# Editing a nanobody against a Flavobacteriaceae PAS domain protein

The target was a PAS domain-containing protein from Flavobacteriaceae, possibly a single domain of the full protein.

Target sequence: MKEAKRKTELKKVRTFANRFNWKNDLDAAFAEHEYEALIITDLDQTIRWVNEGFTTMTGYSKKFALNKTPKFLQGKKTSIASKKNIKEKITQGRPFKETIINYKKDKTPYTCEVKIIPLYNEKTTHFIAFEKQIV

Starting nanobody (VHH), 118 residues: QVQLVESGGGLVQAGGSLRLSCAASRSISSIYFMGWYRQAPGKQRELVADIMITGSTYYADSVKGRFTIARDNAKNTAYLQMNSLKPEDTAVYYCNALRLRNLFDDLWGQGTQVTVSS

A model of the two together, with the target as the first chain:
Amino acid sequence: MKEAKRKTELKKVRTFANRFNWKNDLDAAFAEHEYEALIITDLDQTIRWVNEGFTTMTGYSKKFALNKTPKFLQGKKTSIASKKNIKEKITQGRPFKETIINYKKDKTPYTCEVKIIPLYNEKTTHFIAFEKQIV
Amino acid sequence: QVQLVESGGGLVQAGGSLRLSCAASRSISSIYFMGWYRQAPGKQRELVADIMITGSTYYADSVKGRFTIARDNAKNTAYLQMNSLKPEDTAVYYCNALRLRNLFDDLWGQGTQVTVSS
């Protein structure tokens, strides 16, 4: 991962997050978790922020993705088991990893490792997903 | 190296109570989530209850209203109070913790047997 790009993206996340007063150690999270795409959702899985790597990975613009759930990334090869596991883990509110097949805007399938971490102050308010395409 | 040591299991009649303890060898203020899974013979391990660093709790539907989880940071310990126990609660109960660092490298206790007789 490029160090300068990581620091710039962390700054953008902190600016977005300013009013939420998250207690997470975001420096540690960005250092420990490899990613190409970053996605921040609220508790209902509605997308509130994405990085530029999201558009590179998926082909969807930020404008298109904002205020939607990630359901638009799913397709024929997206396993029902993976979707069910993700929904269950979000309900539990625990950090988790999952591998899921998503689809780009041009309908090309890709395999994605997703690490999802709750963002909290006195309570969980959002989730951040660290996403990396794998073979 | 953080170690989790479980205690409080045993044999109890249906309708009875047990209190499980899980003591961490280091301060649990660095523990993001702490809780219990259980595994009955021939079944998959399932999350029973956990408590987040914020104090927020989660309970499996099968134990809601009967089990209560709490943290005592002064004693570096989490507790699972199990009331109104049923034979279907019979399982090995494993303490589990997620640290703030090395997040996806879970910590596990040795397991403690809970047996509920009818």

Residues are numbered sequentially along each chain, without an antibody numbering scheme. The site on the target included the stretch from Q92 to K97, with G93, R94 and P95 in a loop. It also took in a strand running from K115 to Y120, the loop after it, and helical A28 and E32 with the adjoining H33.

All structures and effects on binding described here were computed predictions, plausible guesses rather than measurements.

## 1. F33Y and M52R

The starting nanobody served as the first lead. Its F33, in CDR1, lay against target G93, R94, P95 and P118, while M52, in CDR2, touched target Y120. With tyrosine and arginine in their places, predicted affinity fell, and the lead was unchanged.

Y33 kept only the contact with target R94, and R52 hydrogen-bonded to the backbone of target Q92. Despite some new contacts elsewhere, binder Y32 lost its hydrogen bond to the backbone of target P118. The larger side chains may have shifted the fit, though neither was tested alone.

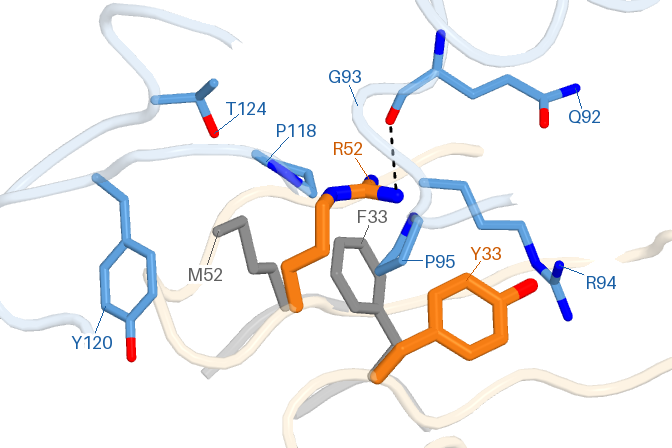
F33Y and M52R near target Q92, R94, P95 and Y120, with old side chains in gray, new ones in orange and target residues in blue. Each close-up shows one of several predicted models, with close polar atoms joined by dashes; the text follows the consensus of the predictions, so the two can differ.

## 2. R101N and L103E

Both edits lay in CDR3, where R101 rested on target A28 and formed a salt bridge with target E32, and L103 touched target P95 and I117. Predicted affinity fell sharply, so neither edit was kept.

The nanobody could not be placed on the target with confidence. Removing a positive charge beside a glutamate and putting a carboxylate on a nonpolar patch were both plausible causes.

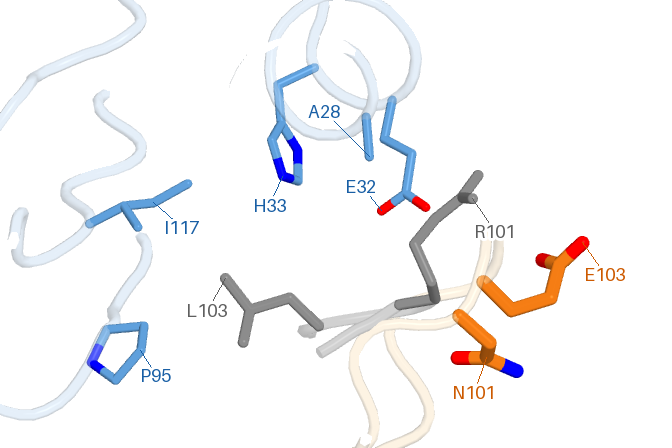
R101N and L103E, overlaid on the earlier design's pose, near target A28, E32, P95 and I117.

## 3. N96W and R101H

This design replaced N96, a CDR3 residue hydrogen-bonded to target R94, along with R101, the partner of target E32. A large fall in predicted affinity left the current lead in place.

No reliable binding geometry emerged. Tryptophan was probably too bulky for the asparagine's polar role, and histidine, short and mostly neutral, was an unlikely substitute in a salt bridge.

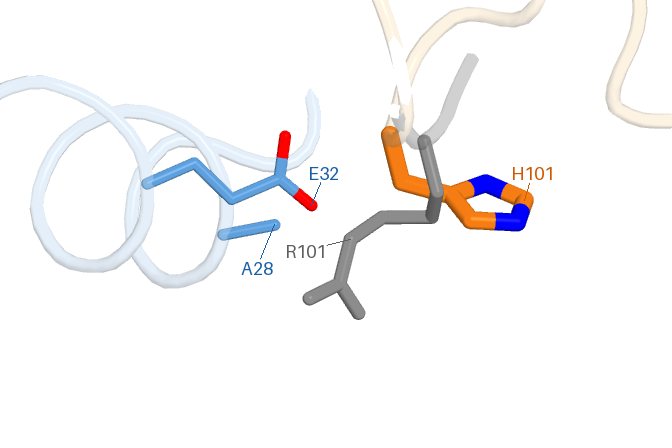
R101H, overlaid on the earlier design's pose, beside target A28 and E32.

## 4. Y32D

Binder Y32, in CDR1, packed against target P95 and Y120 and hydrogen-bonded to the backbone of target P118. When it became aspartate, predicted affinity fell steeply, and the edit was dropped.

The modelled complex was too uncertain to read. Prolines and tyrosines make good surfaces for an aromatic ring, and a short, charged side chain presumably could not cover them.

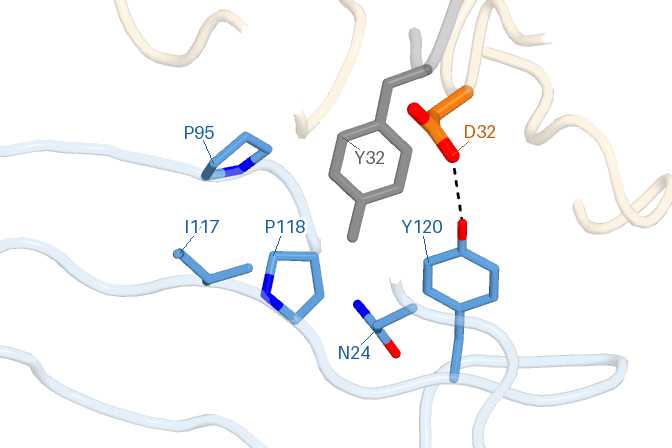
Y32D among target P95, P118 and Y120.

## 5. Y58L

Leucine replaced Y58, a CDR2 residue that leaned on target Q92. Predicted affinity fell, and the lead kept its tyrosine.

L58 still touched target Q92, but binder L47 no longer did, and binder F33 and R101 lost packing against target P118 and E32, respectively. A branched, purely nonpolar side chain may have suited the polar glutamine less well and nudged the whole interface.

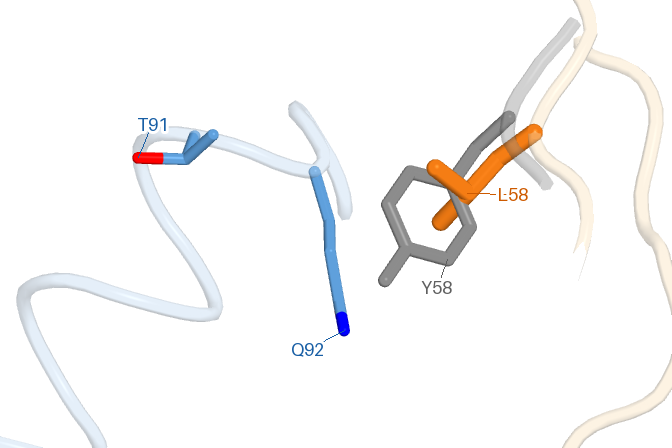
Y58L beside target T91 and Q92.

## 6. R101Y

Here the only edit was to R101, which had lain along target A28 and paired with target E32. The result was a large fall in predicted affinity, and the design was set aside.

Its position on the target was uncertain, but the single edit showed how much the prediction depended on this residue. Tyrosine offered bulk and a hydroxyl without a positive charge, making the lost salt bridge a likely cause.

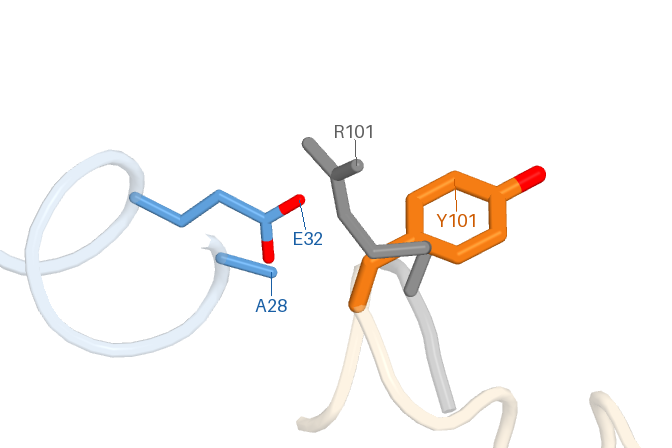
R101Y beside target A28 and E32.

## 7. Y58F and F104Y

One edit removed the hydroxyl from Y58, next to target Q92. The other added a hydroxyl to F104, a CDR3 residue nestled among target H33, P95, F96, K97 and K115. Predicted affinity fell far below that of the current lead, which stayed.

Both rings kept their partners, and Y104 even gained a hydrogen bond to target H33, although binder F33, D50 and R101 lost some packing. These contacts did not readily explain so large a fall. Stripping water from the new hydroxyl may have cost more than its bond returned.

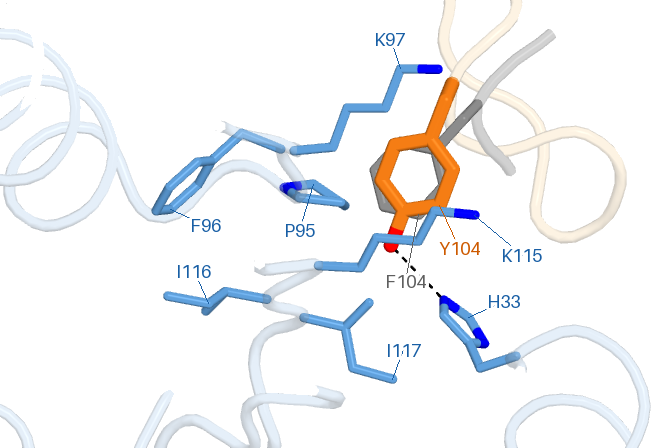
F104Y among target H33, P95, F96, K97 and K115.

## 8. F33N

A small amide replaced the ring of binder F33, which had spanned target G93, R94, P95 and P118. Predicted affinity rose, and this design became the current lead.

N33 touched only target R94, so added contact could not account for the gain. A smaller, polar residue perhaps relieved crowding beside the charged arginine. That reading also fitted design 1, where the position had stayed bulky.

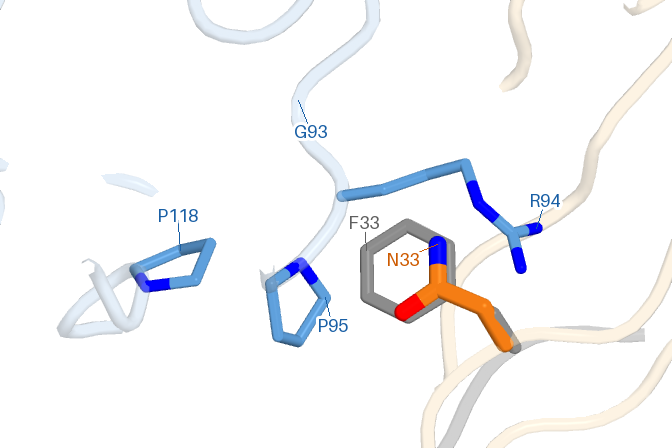
F33N near target G93, R94, P95 and P118.

## 9. R101K

Built on the F33N lead, this design swapped R101 for lysine, preserving the positive charge that faced target A28 and E32. Predicted affinity fell, and arginine was retained.

K101 only grazed target E32, and a new hydrogen bond from the backbone of binder L103 to that glutamate did not compensate. The fall was milder than with tyrosine, suggesting that charge helped but that arginine's reach and broad guanidinium group mattered too.

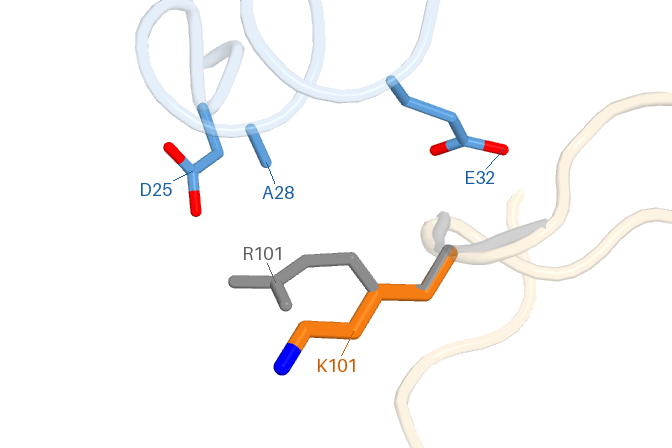
R101K near target D25, A28 and E32.

## 10. Y32I and F104K

In the current lead, Y32 touched target P95, I117, P118 and Y120, with hydrogen bonds to target N24 and the P118 backbone. F104 still sat among target H33, P95, F96, K97 and K115. Replacing both rings made predicted affinity fall heavily, and the edits were discarded.

No dependable complex was predicted. Isoleucine lacked tyrosine's flat face and hydroxyl, while lysine may have been repelled by the two target lysines.

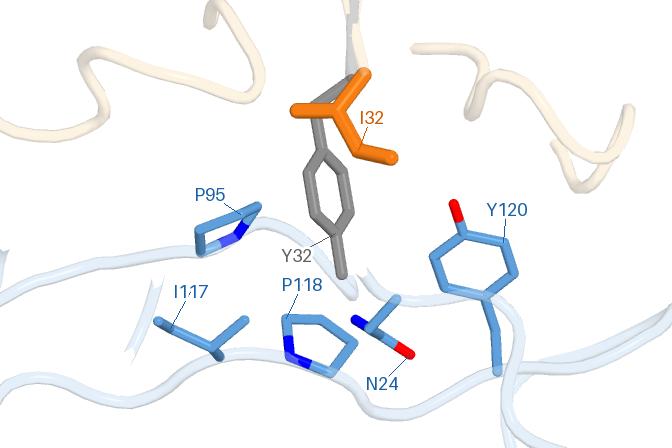
Y32I, overlaid on the earlier design's pose, near target N24, P95, P118 and Y120.

## 11. Y32D and L98I

Aspartate again replaced Y32 on the target's proline and tyrosine surface, now with isoleucine in place of L98, a CDR3 residue touching target R94 and P95. Predicted affinity fell a long way, leaving the lead as it was.

The new contacts could not be assigned reliably. Given design 4, Y32D was probably enough to cause the fall, and the effect of L98I remained unknown.

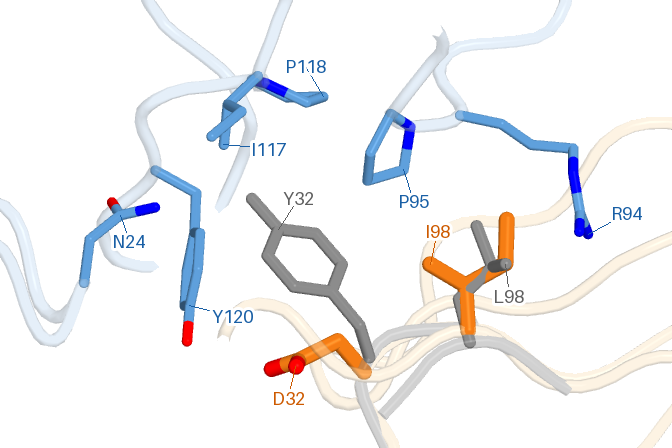
Y32D and L98I, overlaid on the earlier design's pose, near target R94, P95, P118 and Y120.

## 12. D50F and N102K

Binder D50, in CDR2, formed a salt bridge with target R94, while N102, in CDR3, hydrogen-bonded through its backbone to target E32. With both edited, there was a steep fall in predicted affinity, and neither change was adopted.

K102 preserved the backbone bond. F50 lay against target R94 but could not balance its charge. Binder Y37 gained a hydrogen bond to that arginine, while binder N33 lost contact with it and M52 left target Y120. The missing salt bridge seemed the likeliest cause.

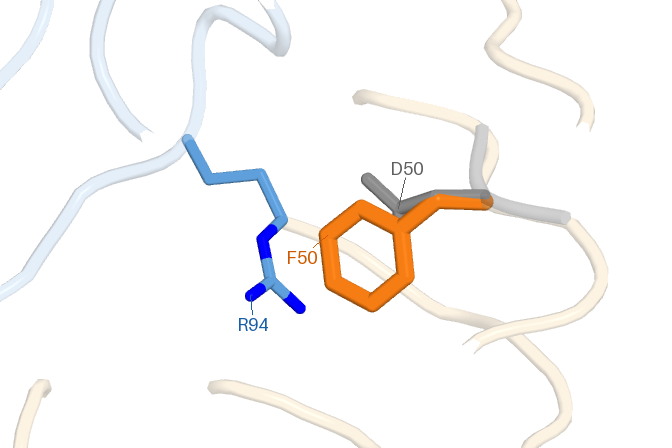
D50F beside target R94.

## 13. Y32H and D50Y

This design put histidine at Y32, whose contacts included target N24, P95, P118 and Y120, and tyrosine at D50, the charged partner of target R94. Predicted affinity fell sharply, and the current lead stood.

H32 reached only target P95, and Y50 touched target R94 without a salt bridge. Surrounding contacts shifted much as in design 12. Both the smaller ring and the lost negative charge could have contributed.

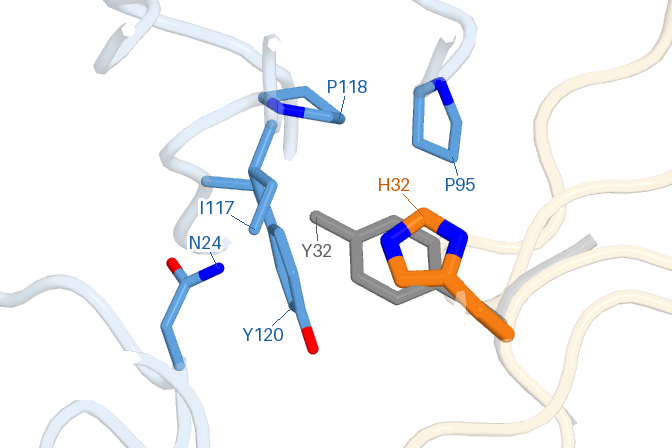
Y32H near target N24, P95, P118 and Y120.

## 14. Y58N and L98Q

Amides replaced Y58, which rested on target Q92, and L98, which lay against target R94 and P95. Predicted affinity rose, and both edits joined F33N in the current lead.

N58 kept its contact with target Q92 and added a hydrogen bond to that residue's backbone. Q98 hydrogen-bonded to target R94 and the backbone of target P95. Binder Y37, in the framework, also bonded to target R94, while binder N33 lost contact with it. Binder Y32 traded its bonds to target N24 and P118 for one to the backbone of target G93.

The amides probably satisfied polar groups that the old side chains had merely covered, although their separate contributions were unknown.

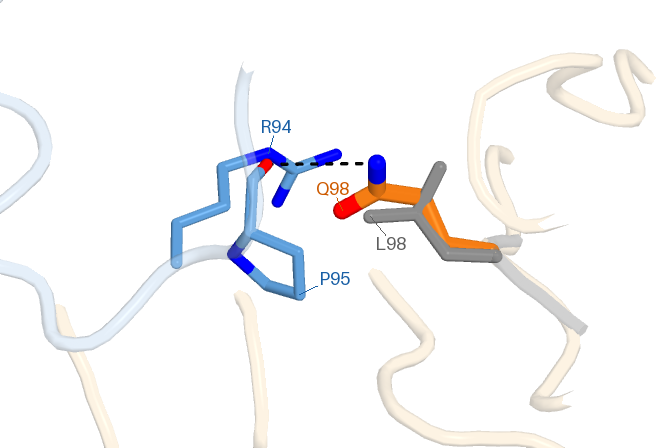
L98Q beside target R94 and P95.

## 15. F104V

In the new lead, valine replaced the ring of F104, which touched target H33, P95, F96, K97 and K115. Predicted affinity fell by a wide margin, and phenylalanine stayed.

V104 made only a glancing contact with target K97. Binder Y32 and L100 found new partners, but N96, N102 and L103 lost their links to target R94, E32 and I117, respectively. The ring apparently both filled its site and held CDR3 in position.

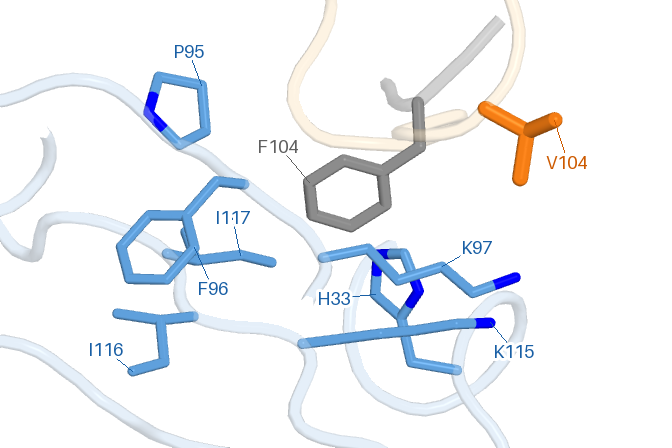
F104V among target H33, P95, F96, K97 and K115.

## 16. M52L and N102Q

By this point binder M52 only brushed target Q92, G93 and R94, while N102 still bonded through its backbone to target E32. With leucine and glutamine substituted, predicted affinity held about steady, and the lead was not replaced.

L52 settled against target G93, and Q102 kept the backbone bond. These conservative edits were probably tolerated because neither original side chain contributed much.

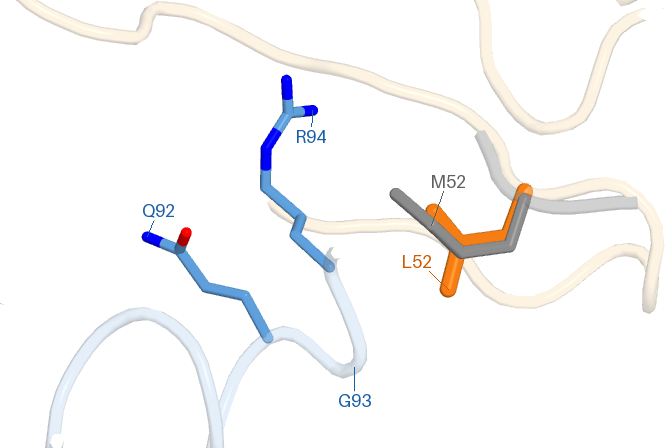
M52L near target Q92, G93 and R94.

## The best design and what the target favored

Design 14 was the best overall. It carried F33N, Y58N and L98Q, had a confidently modelled interface, and far exceeded the starting nanobody in predicted affinity.

Final sequence: QVQLVESGGGLVQAGGSLRLSCAASRSISSIYNMGWYRQAPGKQRELVADIMITGSTNYADSVKGRFTIARDNAKNTAYLQMNSLKPEDTAVYYCNAQRLRNLFDDLWGQGTQVTVSS

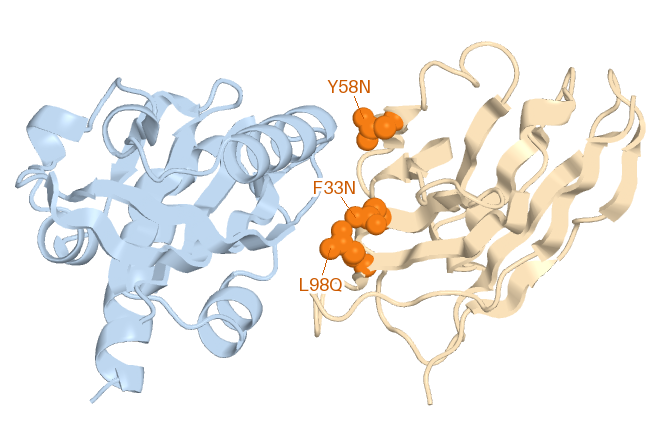
The final complex, with the target in pale blue, the binder in pale orange and the side chains changed by F33N, Y58N and L98Q as orange spheres.

The predictions favored two aromatic anchors on the binder: tyrosine at 32, across target P95, P118 and Y120, and phenylalanine at 104, among target H33, P95, F96, K97 and K115. They also favored two salt bridges, from arginine at 101 to target E32 and from aspartate at 50 to target R94, although D50 was edited only in pairs. Binder I53, T54 and L103 supplied further packing.

Along target Q92 to P95, the predictions preferred modestly sized polar side chains: asparagine at binder position 33, and N58 with Q98 as a pair, alongside the existing hydrogen-bond partner N96. Binder positions 52 and 102 tolerated conservative changes.

The predictions argued against shrinking or charging the aromatic anchors, and against replacing R101, even with lysine. On the weaker evidence of paired edits, they also disfavored a hydroxyl on the ring at 104, an acid at 103, and bulky rings in place of the binder's polar contacts with target R94.